# Tuning a minibinder against a fungal riboflavin enzyme

The starting design is a helical minibinder of 66 residues, and modelling finds no reliable way to seat it on its target, 3,4-dihydroxy-2-butanone 4-phosphate synthase from Candida albicans.

Target sequence: TNIFTPIEEALEAYKNGEFLIVMDDEDRENEGDLIMAAELITQEKMAFLVRYSSGYVCVPLSEERANQLELPPMLANRSDRHGTAYTITCDFAEGTTTGISAHDRALTTRSLANPNSKPQDFIKPGHILPLRAVPGLLKKRRGHTEAAVQLSTLAGLQPAGVICELVRDEDGLMMRLDDCIQFGKKHGIKIININQLVEYISK

Starting binder: DAFDELLEALRRAENPRDFFPQFLNYIYAQRQRGNVDRLLEQAARVRRRFEKKFGRRQARRFFDRL

This is the structural model for those sequences.
Amino acid sequence: TNIFTPIEEALEAYKNGEFLIVMDDEDRENEGDLIMAAELITQEKMAFLVRYSSGYVCVPLSEERANQLELPPMLANRSDRHGTAYTITCDFAEGTTTGISAHDRALTTRSLANPNSKPQDFIKPGHILPLRAVPGLLKKRRGHTEAAVQLSTLAGLQPAGVICELVRDEDGLMMRLDDCIQFGKKHGIKIININQLVEYISK
Amino acid sequence: DAFDELLEALRRAENPRDFFPQFLNYIYAQRQRGNVDRLLEQAARVRRRFEKKFGRRQARRFFDRL
Repeated sequence: TNIFTPIEEALEAYKNGEFLIVMDDEDRENEGDLIMAAELITQEKMAFLVRYSSGYVCVPLSEERANQLELPPMLANRSDRHGTAYTITCDFAEGTTTGISAHDRALTTRSLANPNSKPQDFIKPGHILPLRAVPGLLKKRRGHTEAAVQLSTLAGLQPAGVICELVRDEDGLMMRLDDCIQFGKKHGIKIININQLVEYISK
Repeated sequence: DAFDELLEALRRAENPRDFFPQFLNYIYAQRQRGNVDRLLEQAARVRRRFEKKFGRRQARRFFDRL
């Protein structure tokens, strides 16, 4: 049986504002993230994301978008290769209150994707954690950060995604593959893996 | 000092997500004060202790994005 949705079908769902469950292509492939396009996140979808996650909502951005928003790597010199980098956290300033509600985090997330946003529109630190995707995306690094930006780009959307690691309601531990399959069936969410996506962009 | 308090928080943490926000806040505060030269060494020390406590997989998950 094939639990992984064909990439073309998954991209259509993604373009329409649906979440995907994206399993990593590590040896075990037993954990996954919810990923959707940052520009399409709503208050309702953010509430869903926060309910089933640890609450550490990350927003992968292309290098160009992160630079445009003056979101440099939190550490200037990393010890590993060209890895994904945390930036400083942020909240969008106008229209938010505490910055942590589903409304406020959705607004911040959409605003990070919005090409008209300016660096001064954000309060630092905040409650959304931008991530700088490696230039070259999945061709250079096979991570969820790069996958999210890759999916948005392939869908013809702004180069920004929103990701959060799935956790089990009952004990707060990470969902494993079997949990992710059950979750996807329950909520009507398609599952792909990073290797599928890498193969797709290779032709 | 603030770094010693950070290490103590790591010792006490029951799971990685109870700790890591405090570490990000520490990094931010040090950058604001211009104390960036020590941060790479300090981050490496935190990563090693985090890995000892929570395992290699969790250390990769949290620190590879740092």

Every structure and binding verdict here comes from computation, not experiment. Each mutant carries replacements in the binder and is compared with its parent, the best design so far.

## Mutant 1

Problem. Helix 2, whose contacts are undefined, changes arginine 17 to glutamate and asparagine 25 to threonine. Does this weaken predicted binding?

Solution. No, it looks unaffected. Even with the charge reversed, the binder finds no clear position. The parent stays.

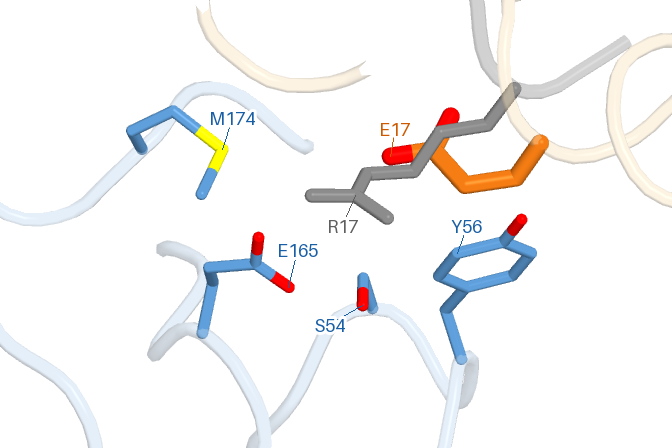
Arginine 17 (gray) to glutamate (orange), with target Ser54, Tyr56 and Glu165 in blue. Here and below, any dashes link polar atoms that lie close in one sampled model; the text follows the consensus of the predictions, so the two can differ.

## Mutant 2

Problem. The same unplaced parent changes arginine 60 to glutamate in helix 4 and leucine 66 to phenylalanine at the chain's end. What is the verdict?

Solution. Neutral, by prediction. A new acid and an aromatic tail leave the placement uncertain, and neither is kept.

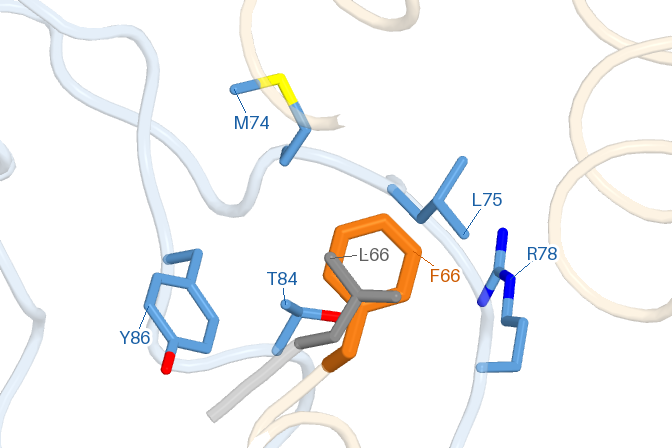
Leucine 66 to phenylalanine, with target Met74, Leu75 and Tyr86.

## Mutant 3

Problem. Helix 2, still without defined contacts, changes arginine 17 to isoleucine. Is this a weaker or stronger partner?

Solution. Apparently neither, in the model. Ile17 rests against target Tyr56, a reasonable match of hydrocarbon and ring, but that seems insufficient. The parent stays.

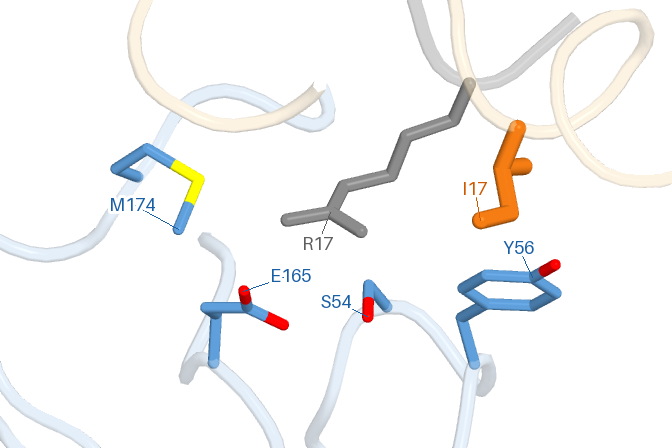
Arginine 17 to isoleucine, with target Ser54, Tyr56 and Glu165.

## Mutant 4

Problem. The replacements are proline 21 to methionine and asparagine 25 to threonine in helix 2, glutamate 41 to aspartate in helix 3, and arginine 65 to leucine in helix 4. None of the old residues has a reliable contact. How does the mutant compare?

Solution. It is predicted to outperform the parent, and all four replacements carry forward. Met21 lies against target Tyr56 and Leu129. Leu65 meets target Thr84 and Tyr86, forming a backbone-to-backbone hydrogen bond with the latter. Binder Thr25 and Asp41 make no lasting contact. The two hydrophobic side chains plausibly anchor the binder, and removing proline may steady helix 2, but these contributions cannot be separated.

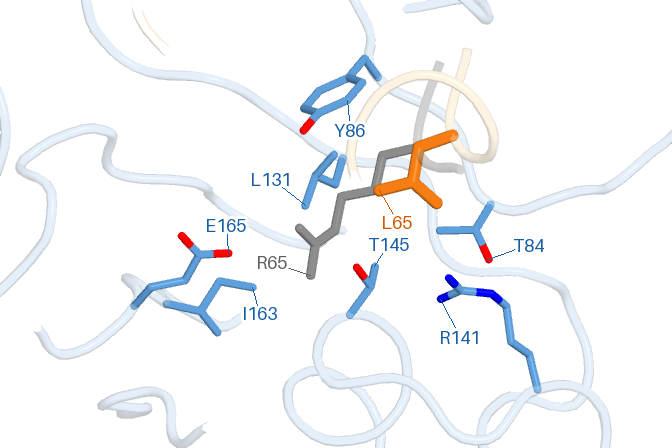
Arginine 65 to leucine, with target Thr84, Tyr86 and Leu131.

## Mutant 5

Problem. Helix 2 changes arginine 17 to glutamate and arginine 33 to alanine. Arg17 touches target Ser54 and Tyr56 and forms a salt bridge with target Glu165, while binder Arg33 has no steady partner. Does the mutant outperform the parent?

Solution. Yes, by prediction, and it becomes the parent. Glu17 keeps the contact with target Tyr56, and binder Met21 also reaches target Thr89. Salt bridges disappear at position 17 and between binder Arg61 and target Glu31, so the contacts do not readily explain the gain. Trimming the binder's positive charge may help.

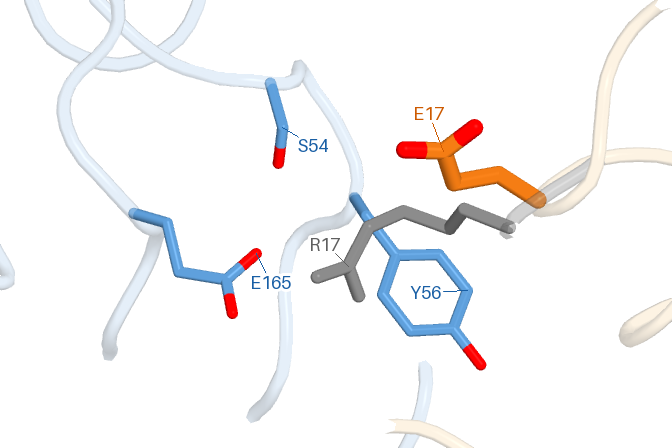
Arginine 17 to glutamate, with target Ser54, Tyr56 and Glu165.

## Mutant 6

Problem. Helix 1 changes glutamate 5 to alanine, at a site without lasting target contact. Does this weaken predicted binding?

Solution. No, it looks unaffected, and the parent stays. Ala5 likewise remains off the interface. New hydrogen bonds from the binder's terminal backbone to target Arg78 bring no evident benefit.

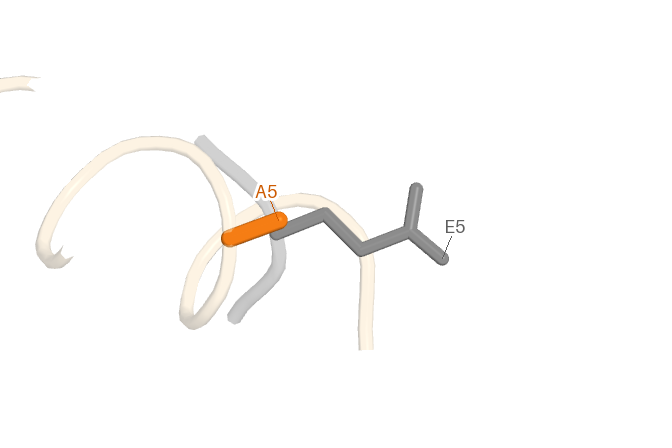
Glutamate 5 to alanine, with no target residue near enough to draw.

## Mutant 7

Problem. Helix 2 changes methionine 21 to isoleucine, threonine 25 to methionine and tyrosine 28 to aspartate, while helix 4 changes arginine 57 to asparagine. Met21 touches target Tyr56, Thr89 and Leu129; Thr25 grazes target Pro125; Tyr28 covers target Ile88 and Lys124; and Arg57 pairs with target Glu31. What is the verdict?

Solution. Strongly detrimental, by prediction. Ile21 retains only target Tyr56, and Asn57 loses the salt bridge. Met25 meets target Pro125, while Asp28 touches target Ile88 and Pro125 and hydrogen-bonds to Thr89. These additions probably cannot repay the combined loss of reach, aromatic surface and charge pairing.

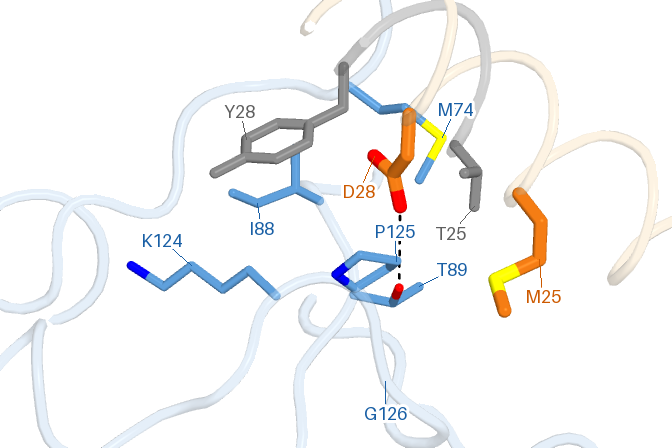
Tyrosine 28 to aspartate and threonine 25 to methionine, with target Ile88, Thr89, Lys124 and Pro125.

## Mutant 8

Problem. The replacements are alanine 9 to leucine in helix 1, glutamine 22 to proline and arginine 31 to glutamine in helix 2, and leucine 65 to glycine. The first two sites lack steady contacts, Arg31 brushes target Met74, and Leu65 holds target Thr84 and Tyr86. Is this a weaker or stronger partner?

Solution. Much weaker, the model suggests, with no dependable placement. Glycine removes a packing side chain, and both glycine and proline can destabilize helices, so several causes are plausible.

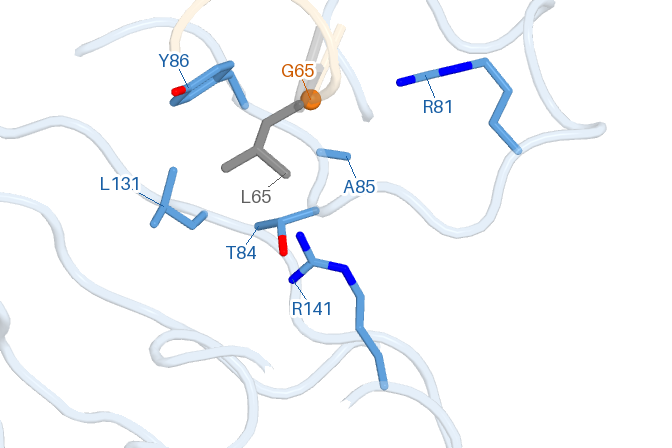
Leucine 65 to glycine, with target Thr84, Tyr86 and Leu131.

## Mutant 9

Problem. This mutant changes glutamate 17 to arginine, threonine 25 to aspartate, isoleucine 27 to glutamine in helix 2, and leucine 65 to arginine. On the target, the old residues respectively touch Tyr56, Pro125 (lightly), Met74 with Leu75, and Thr84 with Tyr86. How does it compare?

Solution. It is predicted to fall far below the parent and loses its defined position. Making two hydrophobic contact residues polar is a likely cause, though no replacement is isolated.

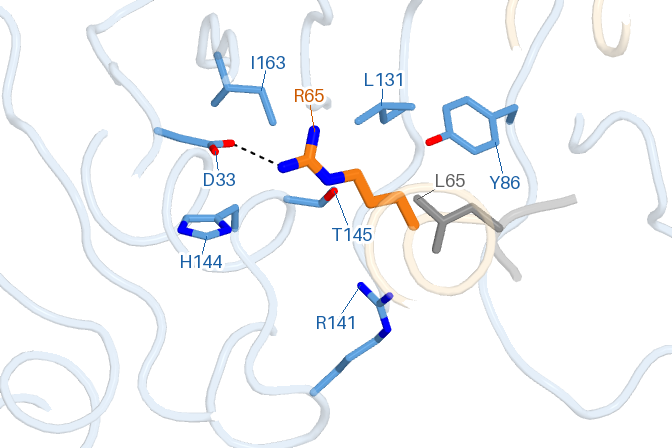
Leucine 65 to arginine, with target Tyr86, Leu131 and Arg141.

## Mutant 10

Problem. The replacements are arginine 38 to asparagine, off the interface in helix 3, and leucine 65 to arginine, against target Thr84 and Tyr86. Does the mutant outperform the parent?

Solution. No, it is predicted to underperform. Asn38 makes no steady contact, while Arg65 keeps leucine's contacts and adds target Leu131. Placing a charge beside that hydrophobic residue may be costly. Binder Leu24 and Ile27 also let go of target Met74 and Leu75, respectively.

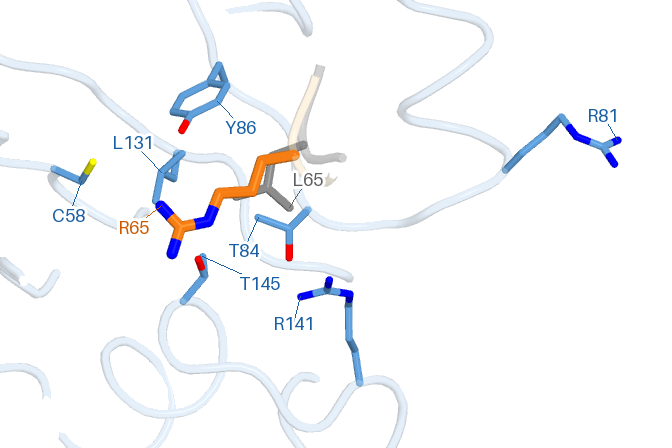
Leucine 65 to arginine, with target Thr84, Tyr86 and Leu131.

## Mutant 11

Problem. Helix 2 changes glutamate 17 to tryptophan and leucine 24 to methionine. The old residues touch target Tyr56 and Met74, respectively. Does this weaken predicted binding?

Solution. No, it looks unaffected, and the parent stays. Trp17 spans target Tyr56, Tyr86 and Leu129 and hydrogen-bonds to Glu165. Met24 touches target Met74 and Tyr86, while binder Met21 loses target Thr89. Broader contact apparently need not mean a better design.

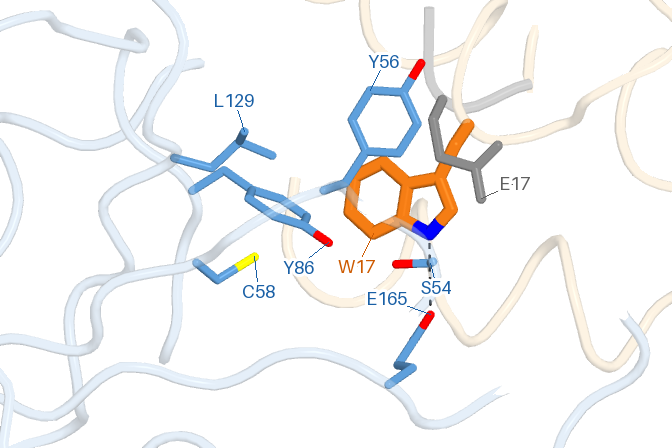
Glutamate 17 to tryptophan, with target Tyr56, Tyr86, Leu129 and Glu165.

## Mutant 12

Problem. The replacements are glutamate 17 to valine, beside target Tyr56, and leucine 40 to histidine, where helix 3 meets target Leu75 and Asn77. What is the verdict?

Solution. Neutral in the model, so neither is kept. Val17 still touches target Tyr56. His40 meets target Leu75 and Arg78 and hydrogen-bonds to the backbone of Ala76. Gains may offset losses elsewhere, such as binder Met21 leaving target Leu129.

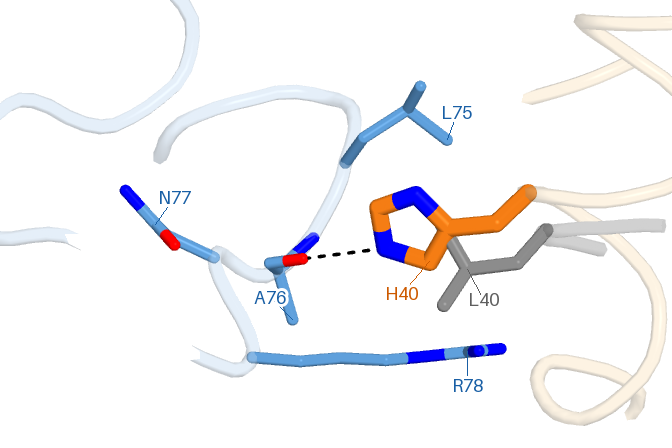
Leucine 40 to histidine, with target Leu75, Ala76, Asn77 and Arg78.

## Mutant 13

Problem. Changing tyrosine 28 to phenylalanine removes the hydroxyl from a ring lying on target Ile88 and Lys124. Is this a weaker or stronger partner?

Solution. Apparently neither, by prediction, and the parent stays. Phe28 keeps both contacts, suggesting that the ring does the work. Binder Leu65 loses its backbone hydrogen bond with target Tyr86 without an evident net penalty.

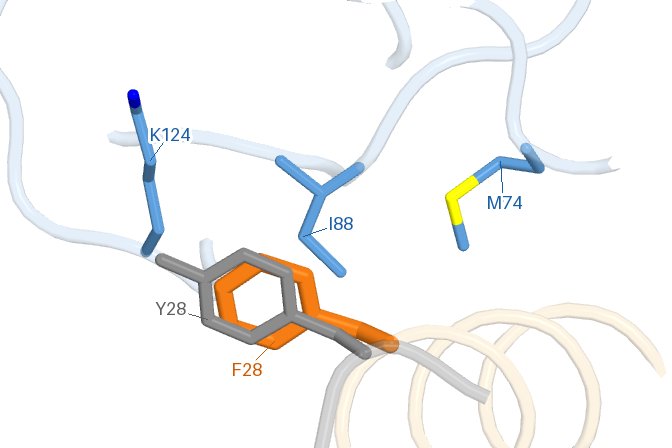
Tyrosine 28 to phenylalanine, with target Met74, Ile88 and Lys124.

## Mutant 14

Problem. The sole replacement is methionine 21 to lysine, at a site touching target Tyr56, Thr89 and Leu129. How does the mutant compare?

Solution. It is expected to underperform the parent. Lys21 reaches target Tyr56 and Leu129 but not Thr89, and binder Arg57 loses its salt bridge with target Glu31. Lysine has the length, but its charge probably suits this largely nonpolar patch poorly.

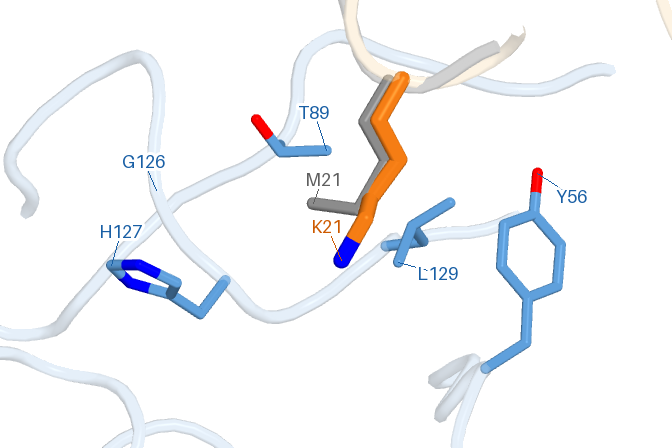
Methionine 21 to lysine, with target Tyr56, Thr89 and Leu129.

## Mutant 15

Problem. Helix 3 changes arginine 38 to asparagine, with no accompanying replacement. Arg38 has no steady target contact. Does the mutant outperform the parent?

Solution. Yes, in the model, and it becomes the parent. Asn38 also stays off the target, so its contacts offer no explanation; reduced positive charge is one possibility. The result points to Arg65 as the liability in mutant 10.

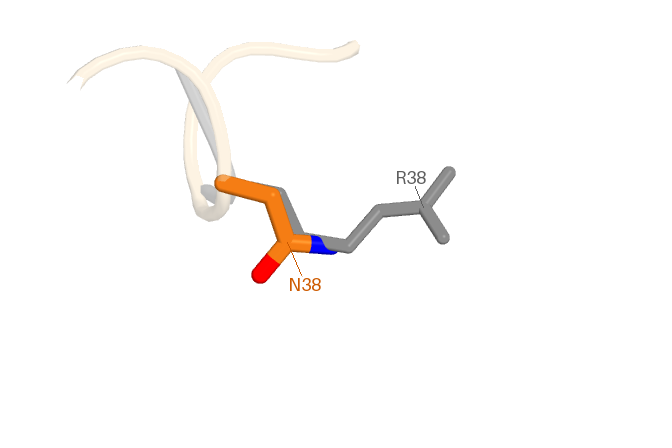
Arginine 38 to asparagine, with no target residue near enough to draw.

## Mutant 16

Problem. The replacements are glutamate 17 to arginine, threonine 25 to aspartate, leucine 40 to glutamate and leucine 65 to arginine. On the target, the old residues respectively touch Tyr56, Ile88 with Pro125 (lightly), Leu75 with Asn77, and Thr84 with Tyr86. Does this weaken predicted binding?

Solution. Yes, greatly, although most of those contacts survive. Glu40 adds a hydrogen bond to the target's Asn77 backbone. Arg65 gains a salt bridge with target Glu29 but approaches the like charge of target Arg141. Repulsion and the cost of stripping water from charged groups may outweigh the new bonds.

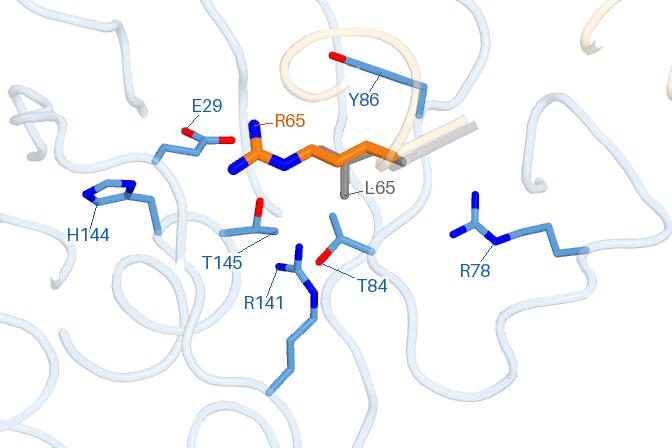
Leucine 65 to arginine, with target Glu29, Tyr86 and Arg141.

## Mutant 17

Problem. Helix 2 changes methionine 21 to glutamine, leucine 24 to aspartate and arginine 31 to tyrosine, while helix 4 changes phenylalanine 62 to valine. Met21 touches target Tyr56, His127 and Leu129; Leu24 meets target Met74; Arg31 hydrogen-bonds to the target backbone at Pro73 and Met74; and Phe62 leans on target Tyr56. Is this a weaker or stronger partner?

Solution. Far weaker, the model suggests, and no reliable arrangement remains. Together the replacements probably erode hydrophobic packing around both Tyr56 and Met74 of the target.

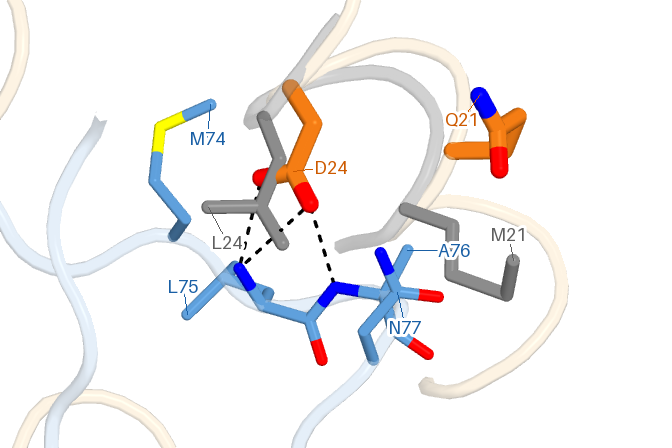
Leucine 24 to aspartate and methionine 21 to glutamine, with the old binder laid onto the new pose near target Met74, Leu75 and Asn77.

## Mutant 18

Problem. This mutant changes glutamate 17 to arginine, methionine 21 to glutamate, threonine 25 to tyrosine and leucine 65 to arginine. The first two old residues share target Tyr56, Thr25 grazes target Ile88 and Pro125, and Leu65 holds target Thr84 and Tyr86. What is the verdict?

Solution. Strongly detrimental, by prediction, with no settled placement. Charges now occupy binder positions 21 and 65, plausibly compounding the problems of mutants 10 and 14.

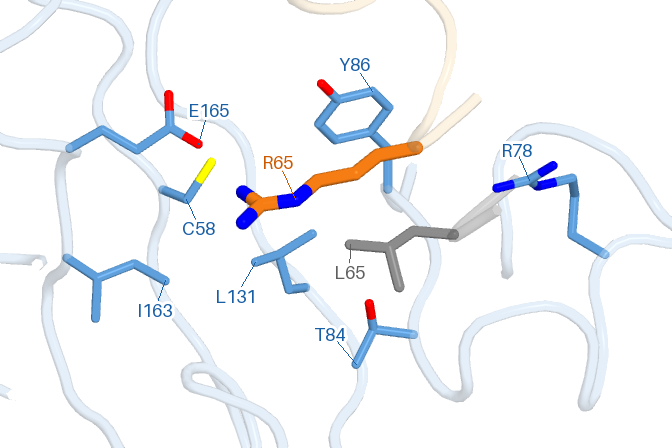
Leucine 65 to arginine, with target Thr84, Tyr86 and Leu131.

## Mutant 19

Problem. The replacements are tyrosine 28 to isoleucine, against target Ile88 and Lys124, and arginine 61 to phenylalanine, where helix 4 forms a salt bridge with target Glu165. Does the mutant outperform the parent?

Solution. No, it is predicted to underperform by a wide margin. The binder shifts, bringing Ile28 against target Met74 and Pro125, and Phe61 against target Glu165 and Met174. Binder Met21 also loses target Leu129. Removing the tyrosine ring, the salt bridge or both may be responsible.

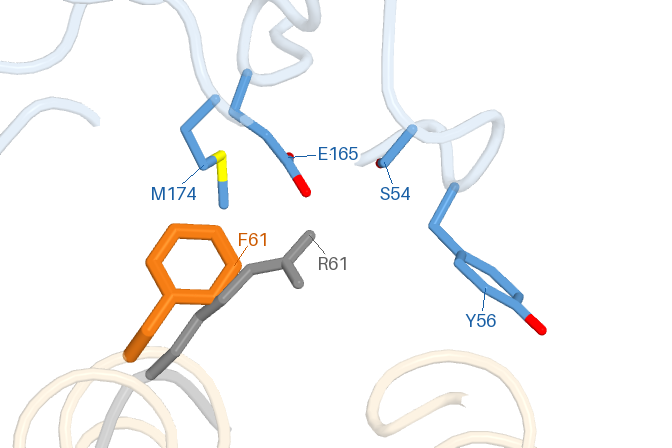
Arginine 61 to phenylalanine, with target Tyr56, Glu165 and Met174.

## What this target wants

The best design is mutant 15, predicted to be far better than the start, with moderate confidence in its interface. It carries Glu17, Met21, Thr25, Ala33, Asn38, Asp41 and Leu65.

Final binder: DAFDELLEALRRAENPEDFFMQFLTYIYAQRQAGNVDNLLDQAARVRRRFEKKFGRRQARRFFDLL

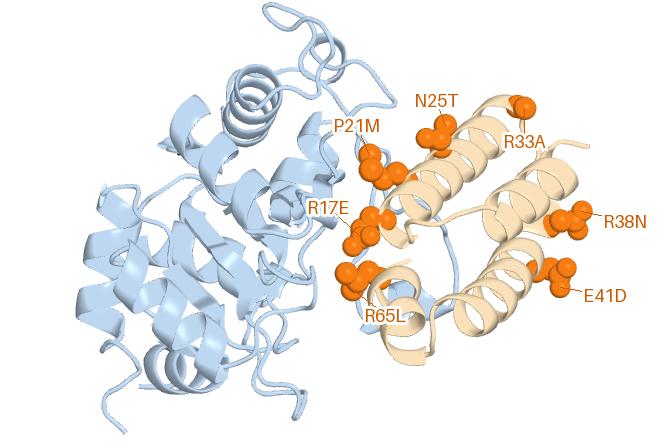
The final complex, with the target pale blue, the binder pale orange and side chains that differ from the start as orange spheres.

The predictions favor a largely hydrophobic face on helices 2 and 4. Binder position 21 suits a long, uncharged side chain such as methionine, reaching target Tyr56, His127 and Leu129. Position 65 suits leucine against target Thr84 and Tyr86, and position 28 accepts tyrosine or phenylalanine over target Ile88 and Lys124. Binder Leu24, Ile27, Leu40 and Leu66 cover the target's Met74 and Leu75 loop, while binder Phe20 and Phe62 meet target Tyr86 and Tyr56, respectively.

Polar contacts accompany this packing, though none is tested alone. Binder Arg57 and Arg61 pair with target Glu31 and Glu165, and binder Arg31 hydrogen-bonds to the target backbone. Binder position 17 appears tolerant, accepting glutamate, valine or tryptophan, and removing arginine away from the interface can help, as at position 38.

The predictions disfavor charge at binder positions 21 and 65, along with combinations that make hydrophobic contacts polar, put proline and glycine into helices, or remove the ring at position 28 together with a salt bridge.